Editing a minibinder against an archaeal Roadblock/LAMTOR2 protein

The target is a Roadblock/LAMTOR2 domain-containing protein from Archaea.

Target sequence: MMHMKALKEKLVTALEEMEASDPDIEASAVIRKDGLALASAIKHGDEGLIAAMSAAIYNIGSRAIKELSLGNIQRIMVNGKAGIIVMMGLDDKHILSVVTRPDSNMGLIITELTTTKEKLSKIL

Starting binder sequence: MSELEKKAKEIAKKYGVDFNITGGDEAVIIFDVPAENLEEAVKKLEELVEELIKSHKKLKKKQ

Predicted starting complex, target first:
């Protein structure tokens, strides 16, 4: 098991690489499903707020899909006028959350997220 | 589309939520609301989920 400081540094590096590849990504975080951030790369915003709200939204959505037998959740997207939040599950305990500009190309964003999810899953 | 899925989409629209199923057993949930903050979105989602669960329980009892 990797030391927690080294784990956090590897997670942050992967998030920063993703954000460097797509400047429309303004914030990203690896979040525990209990609402605490393990790592983040935030140009603008509040890490604690992003983590807590992303976990709440993801858990509520996952509960709905499970209770209604609608399959497995692929991702949750919240479209706002000031930005878009996209959340994906990494494993049983972790969520990847990103905040993007409202006019971002979602196809490119989802591709970047999928690539980064694979990197993060190997680190976790 | 199943009756449960149709009912779920009807309820979601009452909350301003587009509910999309992509590929067989995977779901994408899109909240397309003019919300200025995350707290409002969470509250709407919570209310939506409670209504969906109640509606689902009623349908299962009638089957």
């Amino acid at each position: 098991m990797m030391h927690m400081k080294a784990l956090k540094e590897k997670l942050v590096t992967a998030l920063e690489e993703m954000e460097a590849s797509d400047p429309d990504i303004e914030a990203s975080a690896v979040i525990r499903k209990d609402g605490l951030a393990l790592a983040s790369a935030i140009k603008h915003g509040d890490e604690g707020l992003i983590a807590a709200m992303s976990a709440a939204i993801y858990n509520i959505g996952s509960r709905a899909i499970k209770e209604l037998s609608l399959g497995n959740i692929q991702r949750i997207m919240v479209n706002g006028k000031a930005g878009i939040i996209v959340m994906m599950g990494l494993d049983d305990k972790h969520i990847l959350s990103v905040v993007t500009r409202p006019d971002s190309n979602m196809g490119l964003i989802i591709t970047e997220l999928t690539t980064t999810k694979e990197k993060l899953s190997k680190i976790l | 589309m199943s009756e449960l899925e149709k009912k779920a989409k009807e309820i979601a629209k009452k909350y301003g939520v587009d509910f999309n199923i992509t590929g067989g057993d995977e779901a994408v949930i899109i909240f397309d609301v003019p919300a200025e903050n995350l707290e409002e979105a969470v509250k709407k989602l919570e209310e939506l989920v409670e209504e969906l669960i109640k509606s689902h329980k009623k349908l299962k009892k009638k089957q």

All structures and binding effects here come from computation, not from measurement.

Mutant 1. What does F19I+V28K do to the starting binder? The edits fall in its first and second strands. This binder has no reliable modelled pose, so neither old residue has known contacts.

Prediction: The pair is tolerated. The placement on the target stays uncertain, leaving no contacts to interpret, and the starting sequence remains the working design.

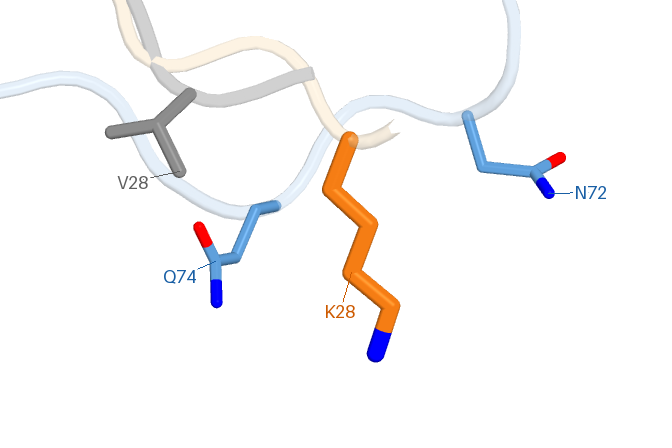
V28K near target N72 and Q74, with the old binder laid onto the new pose; close-ups show old side chains in gray, new ones in orange and target residues in blue. In every panel, a dashed line is a polar contact in that particular model; the description keeps to bonds found in a majority of the models.

Mutant 2. How does the binder fare with F31G+I53Q? F31 lies in the second strand and I53 in the second helix, both without assignable contacts.

Prediction: Together the edits are damaging and are dropped. There is still no dependable pose. Losing two hydrophobic side chains may weaken the fold or a binding surface, but their effects cannot be separated.

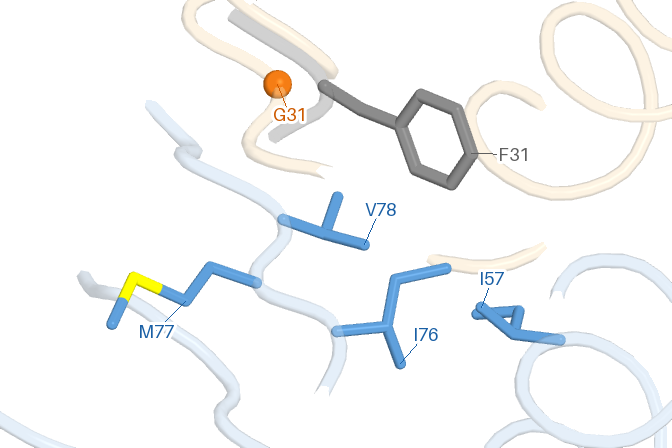
F31G with target I57, I76, M77 and V78.

Mutant 3. What happens with L45I? This leucine in the binder's second helix has no established target partner.

Prediction: The edit is tolerated. The isoleucine is modelled against target V78, but a side chain of the same size and similar character brings no clear gain. The working design keeps its leucine.

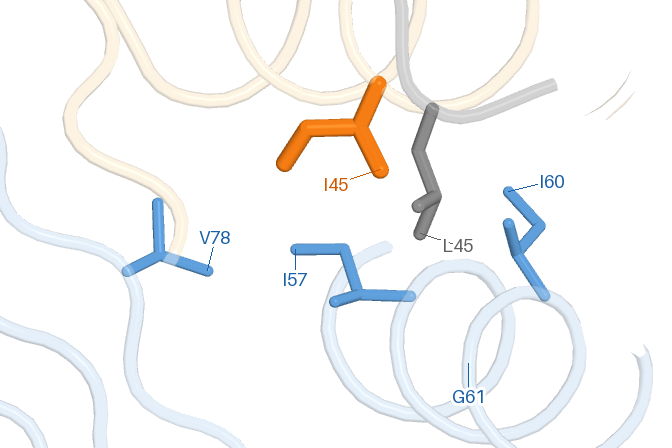
L45I with target I57, I60, G61 and V78.

Mutant 4. And what about L45F, which replaces the same unplaced leucine with an aromatic residue?

Prediction: This edit is advantageous and enters the working design. The binder now has a credible pose, with F45 against target I57, I60, I76 and V78. The larger ring probably spans this hydrophobic patch between the target's helix and sheet better than leucine or isoleucine can.

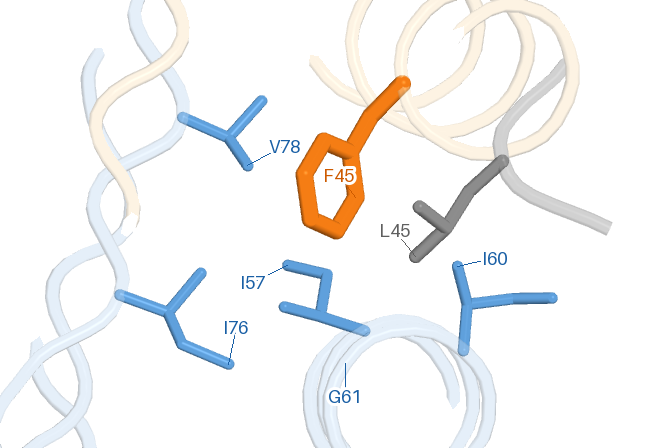
L45F with target I57, I60, G61, I76 and V78.

Mutant 5. What is the effect of I29Y? In the binder's second strand, I29 forms backbone hydrogen bonds with target R75 and M77 and rests its side chain on target I76.

Prediction: Tyrosine is damaging, and I29 stays. The pose becomes unreliable. Isoleucine branches close to the backbone and suits a strand, whereas the bulky ring may not fit where binder and target strands pair.

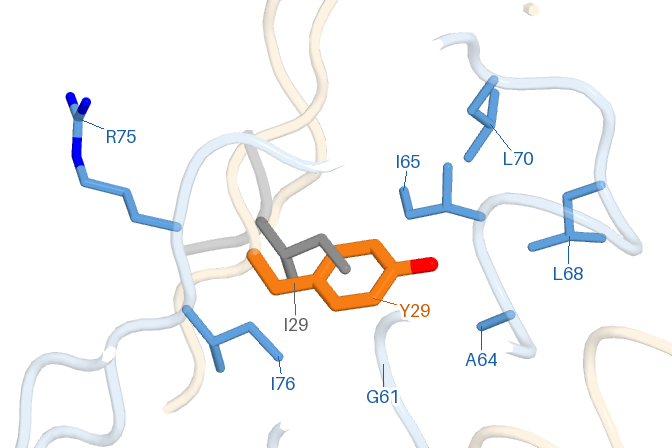
I29Y with target G61, A64, I65, L68, L70, R75 and I76.

Mutant 6. How does I29T+V49R+E50D compare with the working design? Binder I29 pairs with the target strand and touches I76 there. In the second helix, V49 contacts target I60, and E50 forms a salt bridge with target R63.

Prediction: The combination is severely damaging and is discarded. No trustworthy pose remains. Putting polar threonine and charged arginine at two hydrophobic contacts is a plausible cause, though this mutant cannot single out an edit.

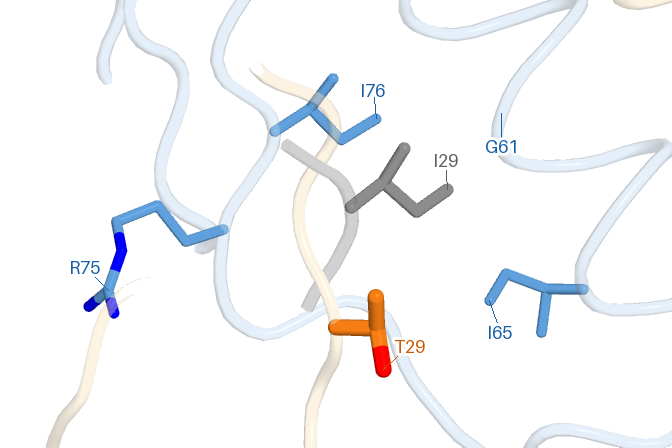
I29T with target G61, I65, R75 and I76, the mutant laid onto the earlier design's pose.

Mutant 7. What follows from A41K? A41, in the binder's second helix, only grazes target V78 and G80.

Prediction: The edit proves damaging and is set aside. The model no longer settles on a pose. A long, charged lysine probably lacks room here, which suggests that even a light contact can limit side-chain size.

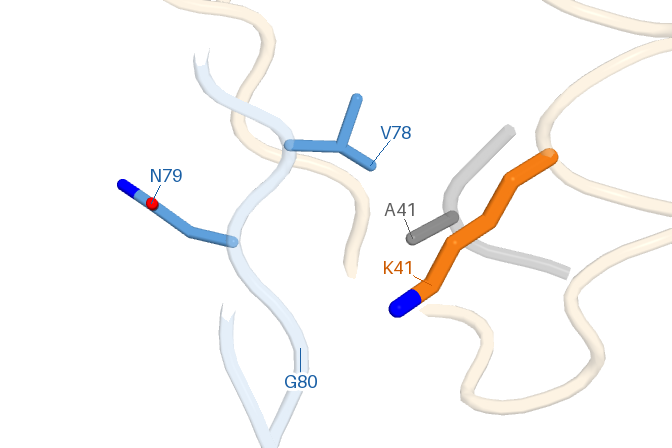
A41K with target V78, N79 and G80.

Mutant 8. What does I53Y do? Binder I53, in the second helix, lies against R63, A64 and E67 of the target's helix.

Prediction: This is a damaging edit, so isoleucine is retained. Confidence in the pose is lost. A compact aliphatic group may nestle beside the target's small A64 more easily than a long aromatic one.

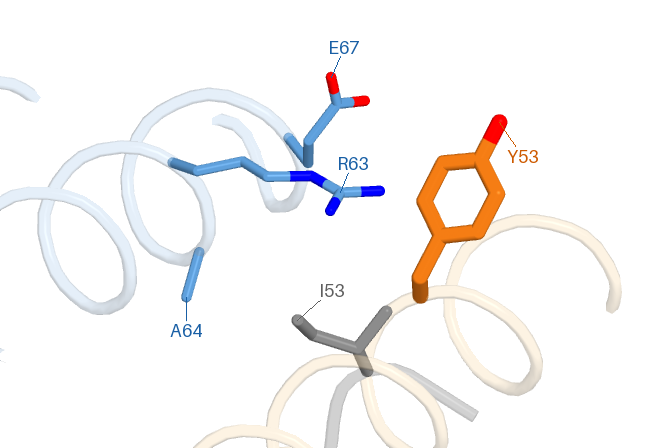
I53Y with target R63, A64 and E67.

Mutant 9. Where does I21Y+H56L lead? I21, in the binder's first strand, touches target L70, while H56, in the second helix, touches target L68.

Prediction: The pair is damaging and is not kept. Neither new residue can be placed with confidence. Both edits reshape contacts with neighbouring target leucines, and either could be responsible.

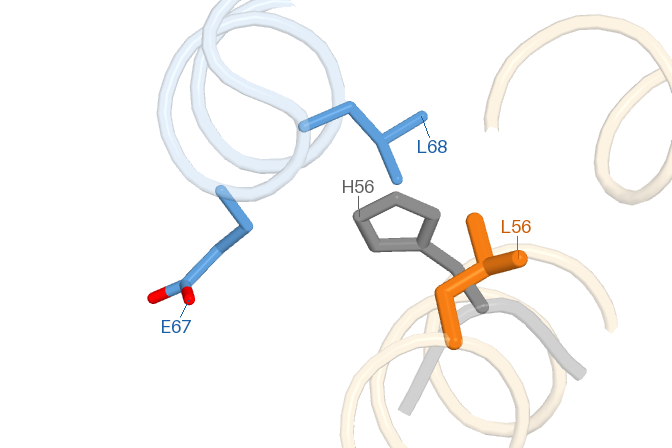
H56L with target E67 and L68.

Mutant 10. What does E50D do by itself? Binder E50 reaches from the second helix to make a salt bridge with target R63.

Prediction: Alone, it is advantageous and joins the working design. D50 keeps the salt bridge. Binder A27 and I29 gain contact with target I65, and binder V49 with target A64. In exchange, binder F45 leaves target I76, binder I53 leaves target A64, and binder K57 loses its salt bridge to target E67. The shorter acid may let the binder settle a little differently. The result also points to I29T, V49R or both as the trouble in mutant 6.

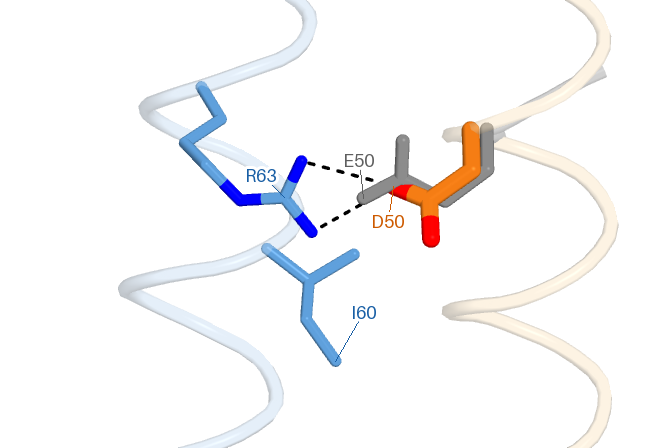
E50D with target I60 and R63.

Mutant 11. How does E26K+A35V fare? E26, in the binder's second strand, leans on target Q74, and the loop residue A35 makes a backbone hydrogen bond with target K81.

Prediction: An advantageous result carries both edits forward. K26 and V35 preserve the old contacts. Elsewhere, binder E36 now touches target A82, and binder K57 recovers its salt bridge with target E67. A subtle shift in the fit may account for the gain, but neither edit can be credited alone.

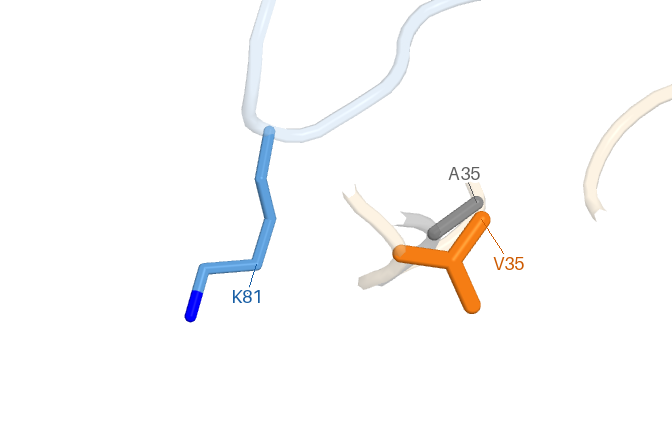
A35V with target K81.

Mutant 12. What comes of N37D+K44I? N37 is in the loop before the binder's second helix and K44 is within that helix. Neither touches the target consistently.

Prediction: The two are advantageous together, and the working design takes both. The new residues also lack steady target partners, and binder V28 loses contact with target Q74. The contacts do not explain this gain.

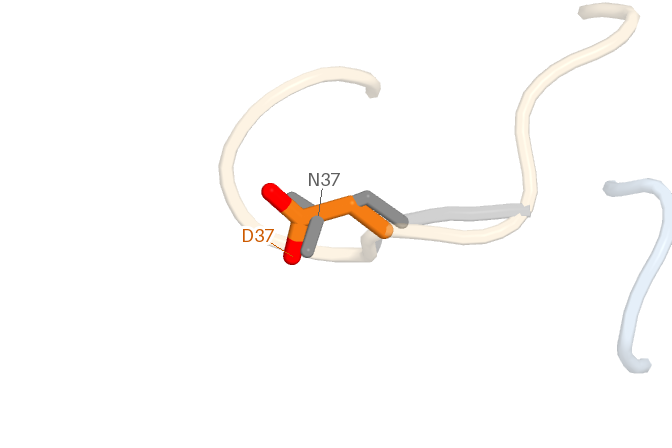
N37D, with no target residue close enough to be drawn.

Mutant 13. What is the outcome of E36D+E46D+H56Y? The binder's loop residue E36 touches target K81 and A82. In the second helix, E46 rests on target I60 and H56 on target L68.

Prediction: This set is advantageous and is adopted. D36 keeps only target A82, Y56 stays on target L68, and D46 retains target I60 while adding a salt bridge to target R63. Binder K57 also packs against target E67, though binder I21 loses touch with target I65. A second acid at the arginine and a larger ring on the leucine could each help, but neither is tested separately.

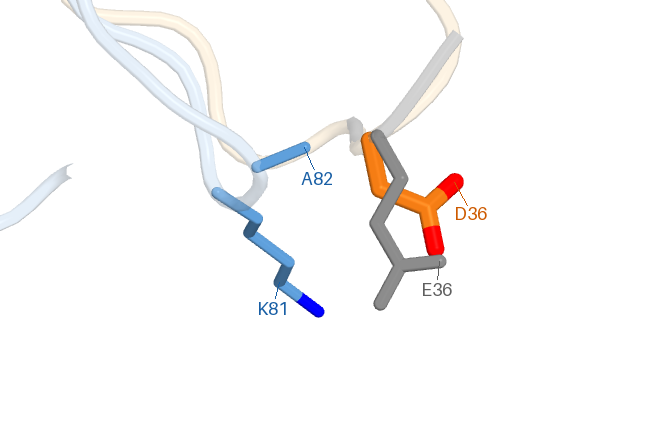
E36D with target K81 and A82.

Mutant 14. What happens with F45I+L48A+K61A, all in the binder's second helix? F45 currently contacts target I57 and I60, while L48 and K61 have no lasting target contacts.

Prediction: The edits are damaging as a group and are left behind. I45 touches target V78 instead, and the alanines have no steady partners. Binder G24 and A27 gain backbone hydrogen bonds to target N72 and R75 respectively, and binder F31 meets target I76. However, binder L4 loses target L70, and binder I53 loses its contacts with target L68 and, once more, A64. The binder's helices may sit less snugly without the ring, though the alanines could contribute.

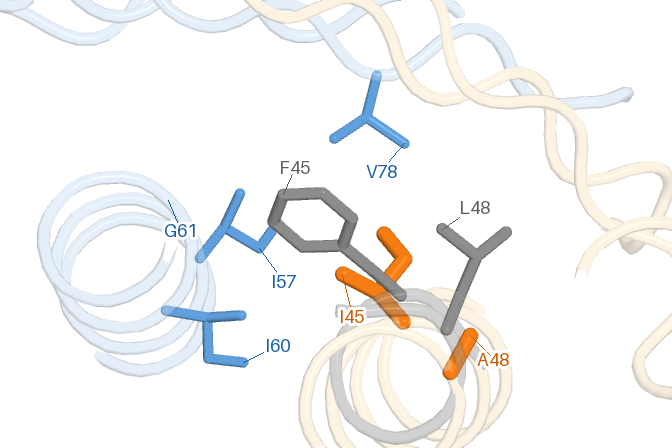
F45I and L48A with target I57, I60, G61 and V78.

Mutant 15. What does F45I do alone? The edit again replaces the ring that lies on target I57 and I60.

Prediction: It is damaging on its own, so F45 remains. I45 touches target I60 and V78 but misses target I57. Binder F31 gains target I76, while binder A27 loses target I65 and binder I53 loses target A64. As mutants 3 and 4 suggest, isoleucine seems too small to cover the patch as phenylalanine does.

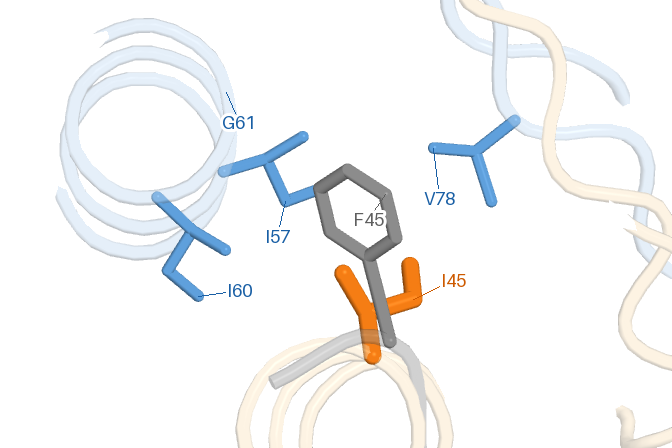
F45I with target I57, I60, G61 and V78.

Mutant 16. How does the binder respond to V28I+I53F+Y56P? V28, in the second strand, contacts target Q74 and R75. In the second helix, I53 touches target R63, A64, E67 and L68, and Y56 shares that leucine.

Prediction: Severely damaging, this combination is rejected. I28 keeps the same partners, but F53 loses target L68 and P56 has no steady contact. Binder L4 and I30 part from target L70 and M77 respectively, and binder D46 loses its salt bridge. Proline probably disrupts the helix, and a ring at binder position 53 may again fit poorly, but the edits are not isolated.

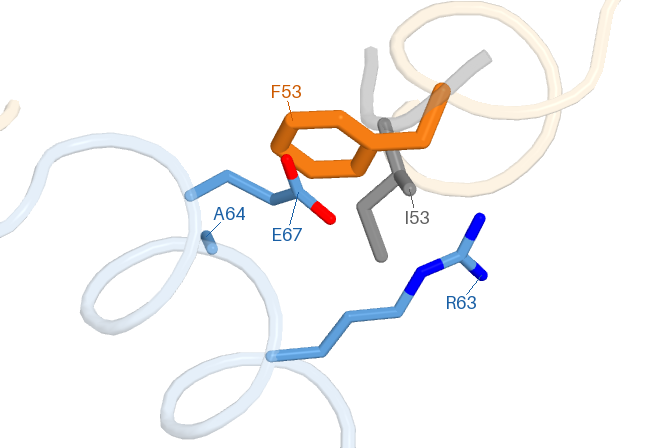
I53F with target R63, A64 and E67, the old binder laid onto the new pose.

The best design overall is mutant 13, which carries E26K+A35V+E36D+N37D+K44I+L45F+E46D+E50D+H56Y. It is predicted to be far better than the start, with a confidently modelled interface.

Final binder sequence: MSELEKKAKEIAKKYGVDFNITGGDKAVIIFDVPVDDLEEAVKIFDELVDELIKSYKKLKKKQ

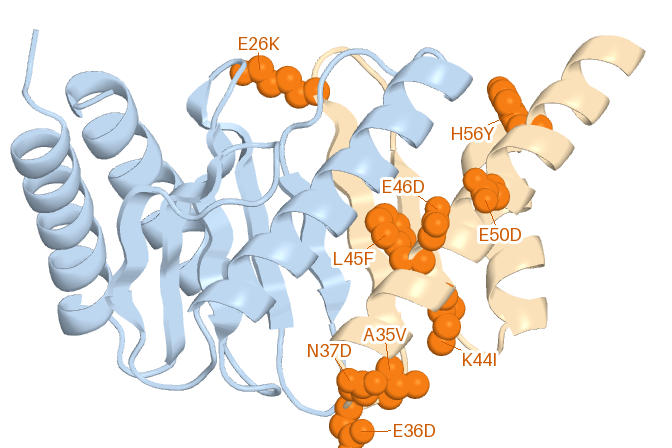
The whole final complex, with the target in pale blue, the binder in pale orange and side chains that differ from the start as orange spheres.

The predictions favor a binder that extends the target's sheet and lays a helix along the target's helix. Binder A27, I29, F31 and V33 make backbone hydrogen bonds along target N72 to N79, with isoleucine preferred at position 29 against target G61, I65 and I76. The clearest gain comes from phenylalanine at binder position 45, on target I57 and I60. Around it, aliphatic binder residues L38, V42, V49, L52 and I53 cover the target's helical face from M53 to L68, and Y56 also meets that leucine. Charges complement this surface, with binder D46 and D50 at target R63 and binder K57 at target E67.

In the binder, the predictions argue against tyrosine at 29 or 53, lysine at 41 and smaller aliphatic residues at 45. With less certainty, because these edits come in groups, they also discourage glycine at 31, polar or charged residues at 29, 49 and 53, and proline at 56.